# Side-chain replacements in a minibinder against a succinyl-transferase hexapeptide repeat

The target is the hexapeptide repeat of succinyl-transferase from Mucilaginibacter.

Target sequence: MKQRFPAMLRHKLSNISLSLRKKYYRVLGMQINNGVVLGKIKCKWPGKISVGAESVIEDDVVFKTPQPFADTNFVNIGQRVFIGHGCDFNITLGLTIGNDCLIAANTTFVDAGREMHRSLPINQQPVIHKPIILKNDVWIGTHSVILQGVTIGEGSIIGAGSLVNKSIPDYQVWAGTPARFIKNR

Starting sequence of the 71-residue minibinder: DEEEMRELAEEFREQMRGYLDVLPLEEARARVDGFREAIRESGGDPDRFDAQADRVVAEFEERARERERER

The two are predicted to dock like this:
């Protein structure tokens, strides 16, 4: 909460524009709870996005939910979450972010991959979709990439610049490309 | 700010075009009315949005007529 003060101050200086922006996205179906600060984002299908109370989404965040008519395509963001500028949510199935998470700038979530059999060109390989889950109190460092099927346990921390390609237990610090266990929190 | 309101109004029309095949006309009208109210509550003049609003509704009315003919 104290770590969010500079972002909250900056957003107060443009409250009128922020208020209209929230009303606009609510009209388009985005679920925006009380106290959300919503920057200038890109979002073609707002009806697939839910943002919990007191969360902050900074400018230049992109939400891609290319299956807007599938019940399983969604991005659900909990309460008191901070999403830093330039984060990219490329979500073909589902992403759940728990409460009190800090997602630092330029982090990418991709919940799809492809088979890689030598007998077919890459663009002809089947697409595989596996949801991503961040539990409560997760901190992801800037410029990280979170891949399909990953669950990041409660209280865990991902170092900046990490590639997370497997699930992480509760209250651990992981970092690297690919991310490896560093220490307990 | 009048410039951001103009940008949002144009974006609104563009976004609504993405819903032409899935959103019923009555829901489209409700969204148009909702955005007019959002502009008013934010200190803007919703009447400046009327041309865009009319175009959005007309596109949905045409789509509704097309769907009726296809039945």
């Amino acid at each position: 909460m104290k770590q969010r003060f500079p972002a909250m101050l900056r957003h107060k200086l443009s409250n009128i524009s922020l208020s209209l922006r929230k009303k606009y996205y609510r009209v388009l179906g985005m679920q925006i709870n009380n106290g959300v600060v919503l920057g200038k984002i890109k979002c073609k299908w707002p009806g697939k996005i839910s943002v919990g109370a007191e969360s902050v989404i900074e400018d230049d965040v992109v939400f891609k939910t290319p299956q807007p008519f599938a019940d399983t395509n969604f991005v659900n963001i909990g309460q008191r979450v901070f999403i830093g500028h330039g984060c990219d949510f490329n979500i073909t199935l589902g992403l759940t972010i728990g409460n009190d998470c800090l997602i630092a700038a330029n982090t990418t979530f991709v919940d799809a991959g492809r088979e890689m059999h030598r007998s077919l060109p890459i663009n002809q390989q089947p697409v595989i979709h596996k949801p991503i889950i961040l539990k409560n109190d997760v901190w992801i460092g800037t410029h990280s990439v979170i891949l399909q099927g990953v669950t990041i346990g409660e209280g865990s921390i991902i170092g900046a610049g990490s590639l997370v390609n497997k699930s992480i237990p509760d209250y651990q610090v992981w970092a690297g490309t690919p991310a490896r266990f560093i220490k307990n929190r | 700010d009048e410039e951001e309101m103009r940008e949002l109004a144009e974006e609104f029309r563009e976004q609504m075009r993405g819903y032409l095949d899935v959103l019923p006309l009555e829901e489209a009208r409700a969204r148009v009315d909702g955005f007019r109210e959002a502009i008013r509550e934010s200190g803007g003049d919703p009447d400046r949005f009327d041309a865009q609003a009319d175009r959005v509704v007309a596109e949905f009315e045409e789509r509704a007529r097309e769907r009726e003919r296809e039945r």

All structures and binding effects described here come from computation rather than measurement.

## Contacts along the target helix

The first mutant carries E41→I in the binder's second helix, where the glutamate lies against target K23 and forms a salt bridge with it. The binder's predicted grip is thereby loosened. No reliable pose emerges, but isoleucine cannot pair with a lysine's charge, which may explain the loss. The starting design remains the parent sequence, the best so far and the basis of the next mutant.

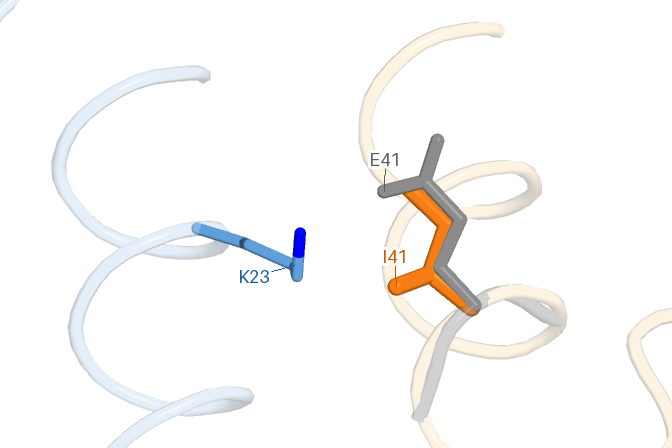
E41→I laid onto the parent's pose, with the old side chain gray, the new one orange and target K23 blue. Throughout, dashed lines are the polar contacts of just the one model drawn; the discussion ignores those that don't recur across predictions.

Also in the second helix, R31→W replaces an arginine that rests on target V27 and L28 and hydrogen-bonds to the L28 backbone. According to the prediction, this makes the binder worse at holding the target. Its new contacts are uncertain; a rigid indole probably cannot reproduce the reach of a flexible, polar-tipped chain.

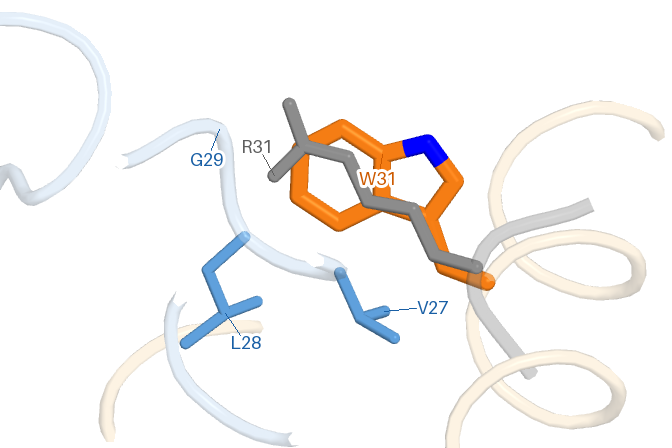
R31→W beside target V27, L28 and G29.

In the first helix, F12→V removes a ring that contacts target Y24 and L28. Following this replacement, the binder is expected to bind more weakly. The mutant cannot be placed with confidence, though valine is plausibly too short to cover this hydrophobic patch.

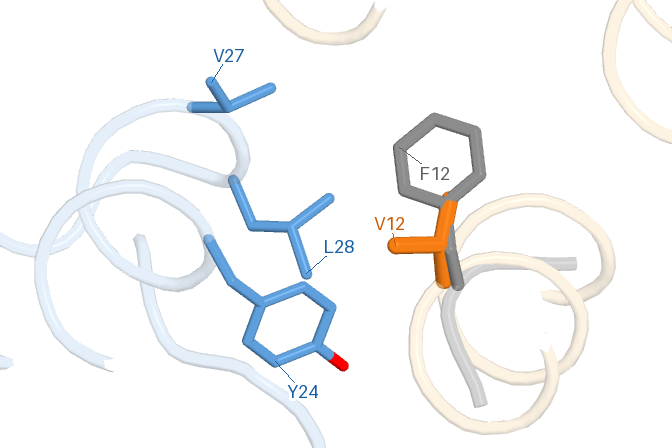
F12→V with target Y24, V27 and L28.

One turn earlier, L8→V shortens a side chain lying against target L20 and Y24. The replacement pushes predicted binding downward and leaves no dependable model of the complex. Both residues are hydrophobic, so leucine's extra length, or its greater comfort in a helix, is the likely difference.

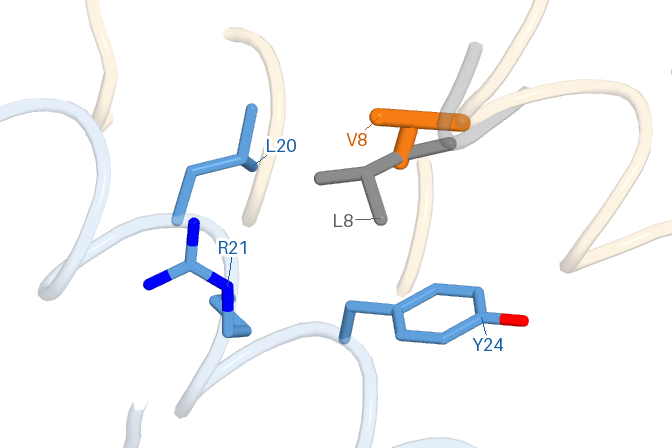
L8→V superimposed on the parent's pose, near target L20, R21 and Y24.

The replacement I39→M alters a second-helix residue that only grazes target L20. If it is introduced, the computed verdict for binding is impairment. The mutant's position is unresolved, and so slight an original contact does not explain the result.

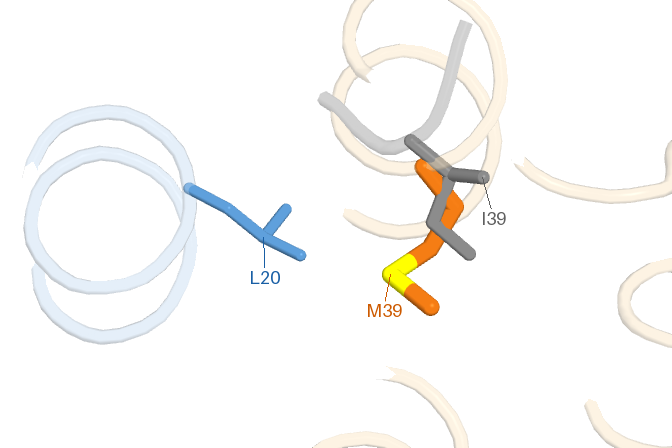
I39→M and target L20, shown in the parent's pose.

With R31→F, a smaller aromatic group than tryptophan replaces the arginine that touches target V27 and L28 and bonds to the latter's backbone. The binder bearing it is predicted to engage the target less tightly than the parent sequence does. No trustworthy pose is obtained. That both rings fare poorly suggests a need for flexibility or a charged hydrogen-bond donor here.

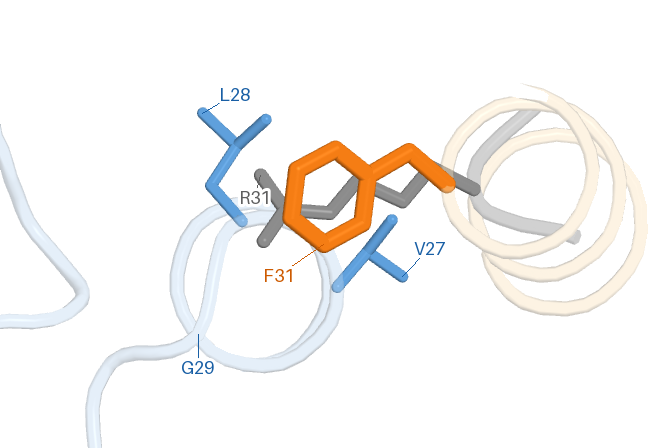
R31→F beside target V27, L28 and G29.

## The W45 loop and the neighbouring helix face

The binder is next altered by G18→A, at a first-helix glycine in marginal contact with target W45. Its modelled grip stays about as it was. The added methyl group does settle against W45, but apparently contributes too little to matter, and the parent sequence keeps its glycine.

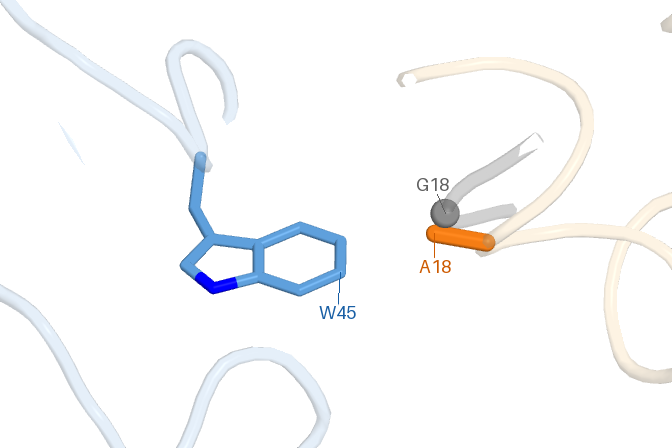
G18→A next to target W45.

Nearby, M16→Q puts an amide in place of a methionine that just brushes target L28. According to the prediction, the binder becomes worse at holding the target. Its placement is uncertain, and the faint original contact offers little explanation. Methionine might instead support the binder's own hydrophobic packing.

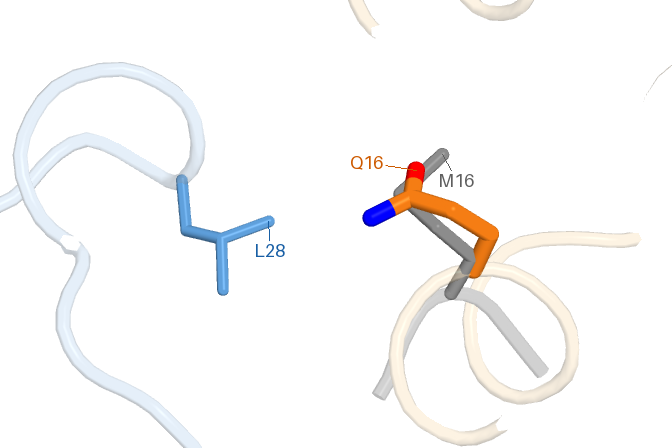
M16→Q next to target L28.

In the second helix, A38→D introduces a charge where alanine sits against target K23. Following this replacement, the binder is computed to bind more weakly, with no well-defined pose. Although a lysine is close, aspartate may lose too much hydration in this space, and it also favors helices less than alanine does.

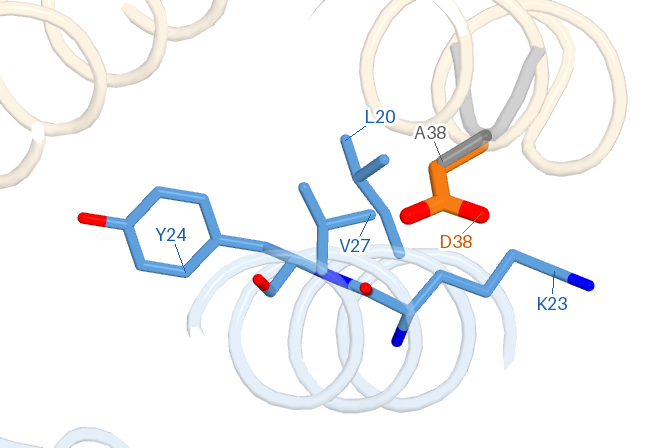
A38→D overlaid on the parent's pose, among target L20, K23, Y24 and V27.

The first-helix replacement Q15→L removes a glutamine that contacts target L28 and K44 and hydrogen-bonds to the backbone of target C43. It pushes predicted binding sharply upward. Leucine gives up the hydrogen bond and lies against target K44 and P46. The lysine's hydrocarbon stem and the proline ring probably suit a nonpolar partner, and leucine may also steady the helix. This mutant becomes the parent sequence.

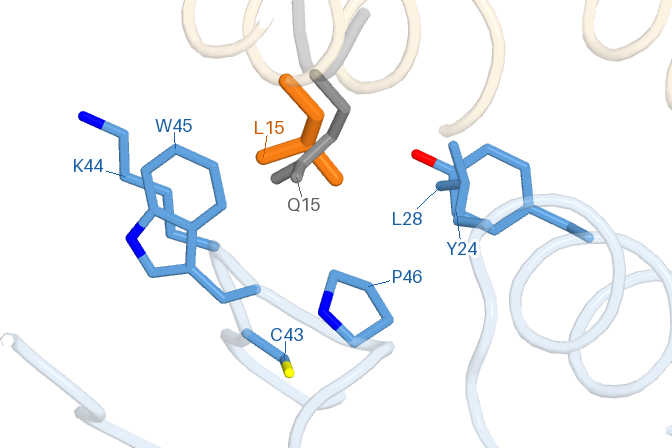
Q15→L among target Y24, L28, C43, K44, W45 and P46.

## Glutamates of the first helix and the middle of the second

The next mutant combines E4→S and G34→A. In the parent, binder E4 forms a salt bridge with target R21, while binder G34, in the second helix, scarcely reaches target V27. If both are introduced, the predicted verdict is severe impairment. No reliable complex is available to inspect. The lost charge pair or the added methyl could be responsible, and this mutant alone cannot separate them.

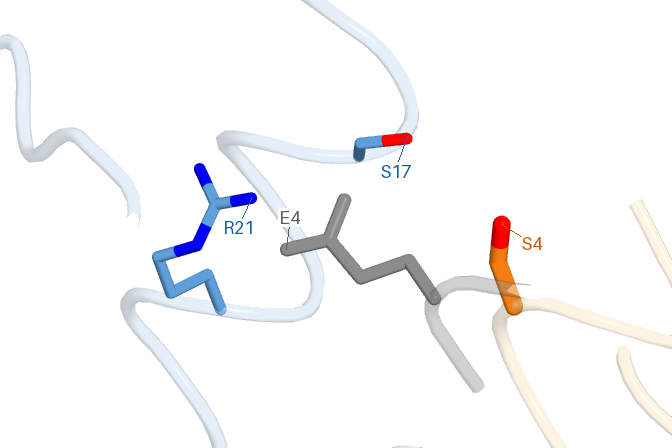
E4→S with target S17 and R21.

Another pair, E11→W and F35→K, changes one residue in each helix. Both originally rest on target Y24, and the glutamate also hydrogen-bonds to target Y24 and Y25. The binder bearing this pair is expected to engage the target far less tightly than the parent sequence does. Its contacts cannot be assigned. Tryptophan may disrupt the hydrogen bonds, and lysine may deprive Y24 of an aromatic neighbour, but neither effect is isolated.

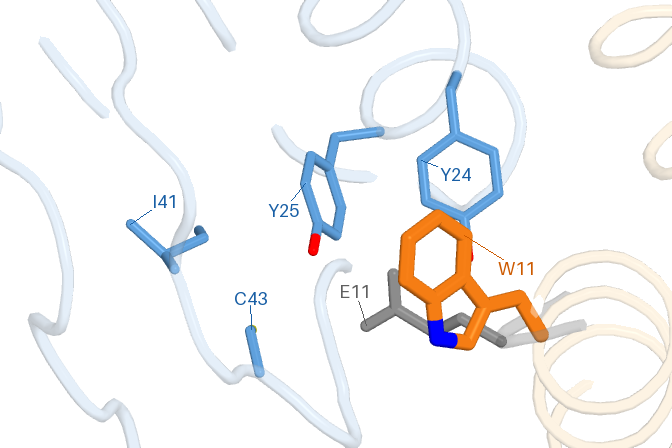
E11→W laid onto the parent's pose, with target Y24, Y25, I41 and C43.

The binder is then altered by G34→A alone, at the glycine that skims target V27. Its predicted grip is thereby greatly loosened, and no convincing pose remains. Perhaps the helices approach too closely here to admit even a methyl group. Since this replacement suffices for a large loss, the earlier double mutant says little about E4→S.

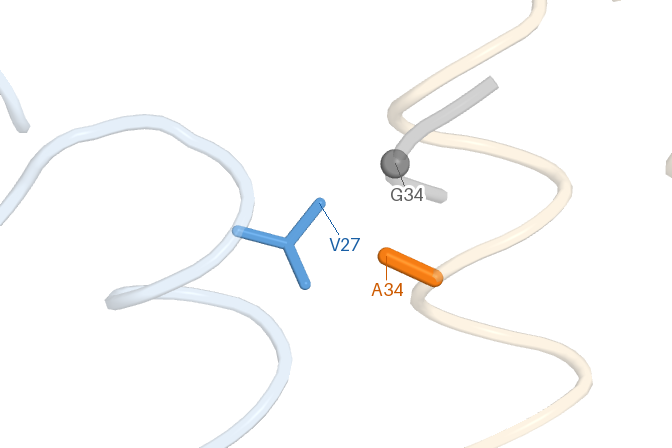
G34→A opposite target V27.

In the first helix, E7→L replaces the glutamate that forms a salt bridge with target K40. According to the prediction, this makes the binder much worse at holding the target. The bound arrangement is unclear, but the simplest inference is that the charge pair matters and hydrophobic bulk cannot substitute for it.

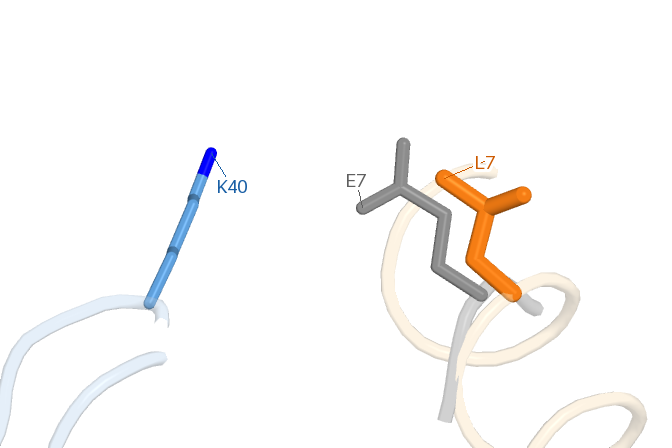
E7→L opposite target K40.

## The ends of the target helix and the K40–P46 segment

The replacements M5→V and R31→K are made together. Binder M5, in the first helix, leans on target L20, and binder R31 lies across target V27 and L28. Following these changes, the binder is predicted to bind more strongly. V5 retains only a glancing contact with L20, K31 hydrogen-bonds to the V27 backbone, and binder Y19 loses a contact with target F69. Unlike the aromatic residues tried at position 31, lysine preserves a flexible, positively charged donor, which may help, although the gain cannot be assigned to either replacement. Both pass into the parent sequence.

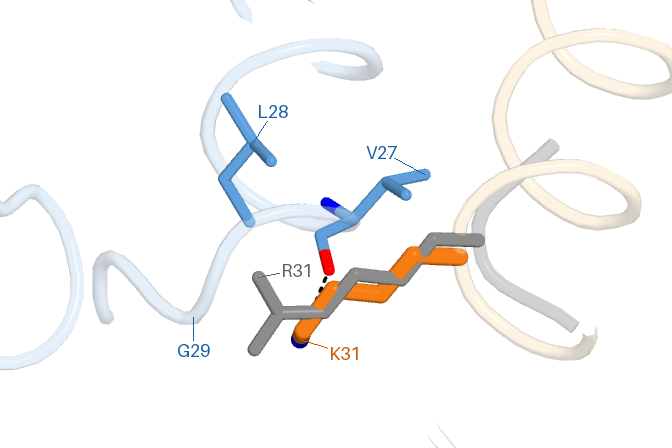
R31→K beside target V27, L28 and G29.

Late in the first helix, Y19→R replaces a tyrosine that rests against target W45 and hydrogen-bonds to the backbone of target K44. This pushes computed binding upward. Arginine makes the same kinds of contact with the same partners, so these do not explain the gain. An attraction between its positive charge and the tryptophan ring is one possibility. R19 is carried forward.

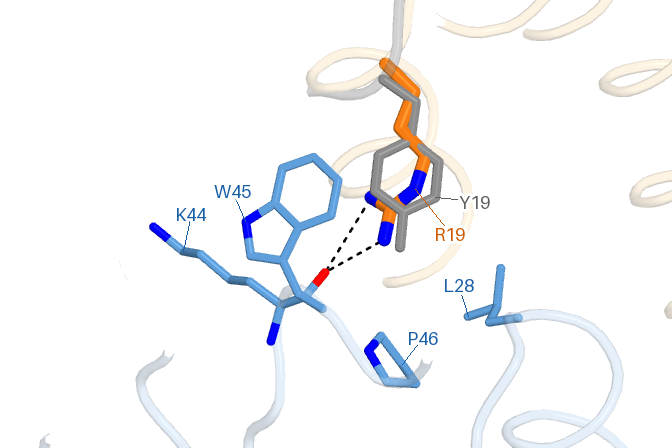
Y19→R with target L28, K44, W45 and P46.

The pair E7→M and R19→P changes both the glutamate paired with target K40 and the arginine that meets target W45 and the K44 backbone. If it is introduced, the modelled verdict is a large impairment, and the parent sequence is retained. No credible pose results. Methionine, like leucine before it, cannot form the salt bridge, while proline removes the long side chain and probably distorts the helix. Their separate contributions are unknown.

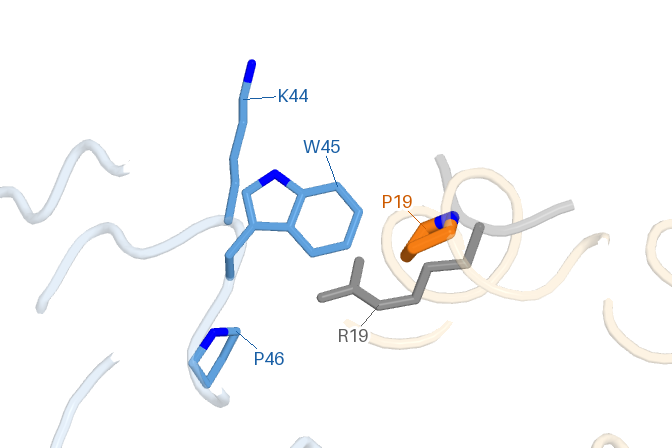
R19→P superimposed on the parent's pose, near target K44, W45 and P46.

## The interface as a whole

The best design carries M5→V, Q15→L, Y19→R and R31→K. It is predicted to bind far better than the starting design, and its interface is modelled with confidence.

Final sequence: DEEEVRELAEEFRELMRGRLDVLPLEEARAKVDGFREAIRESGGDPDRFDAQADRVVAEFEERARERERER

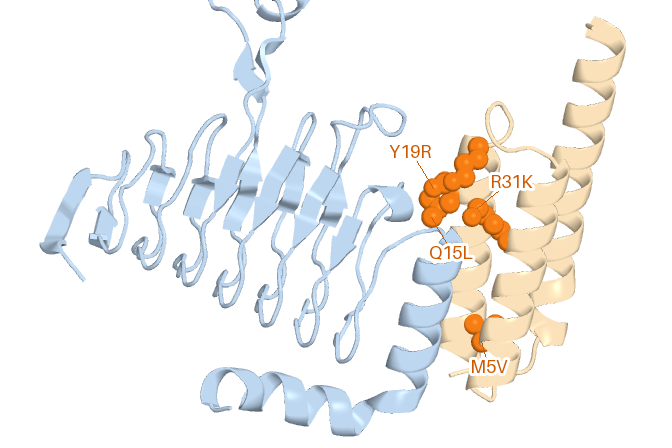
The final complex, with the target pale blue, the binder pale orange and side chains that differ from the start as orange spheres.

The predictions favor a hydrophobic centre over target L20, Y24 and L28, supplied by binder L8, F12 and F35, with valine a poor substitute at 8 or 12. Leucine at binder position 15 extends this surface to target K44 and gives the largest predicted gain. Beyond it, arginine is preferred to tyrosine at binder position 19, against target W45. Binder V22 and S42 contact target F69 and L20 respectively, but their preferences are untested.

Around this centre, the predictions favor polar partners. Glutamate is preferred at binder positions 7 and 41, facing target K40 and K23, although E41 only rests against its lysine in the final model. Binder position 31 appears to suit a flexible, positive side chain that can reach the target backbone near V27. Binder E4 pairs with target R21, and binder E11 hydrogen-bonds to target Y24 and Y25, but these two, like F35, are never changed alone.

The predictions disfavor aromatic rings at binder position 31, aspartate in place of the small A38, and nonpolar replacements of E7 or E41; proline at 19 is also suspect. They further favor keeping binder M16, I39 and especially G34, which show that a residue making little contact with the target is not necessarily free to change.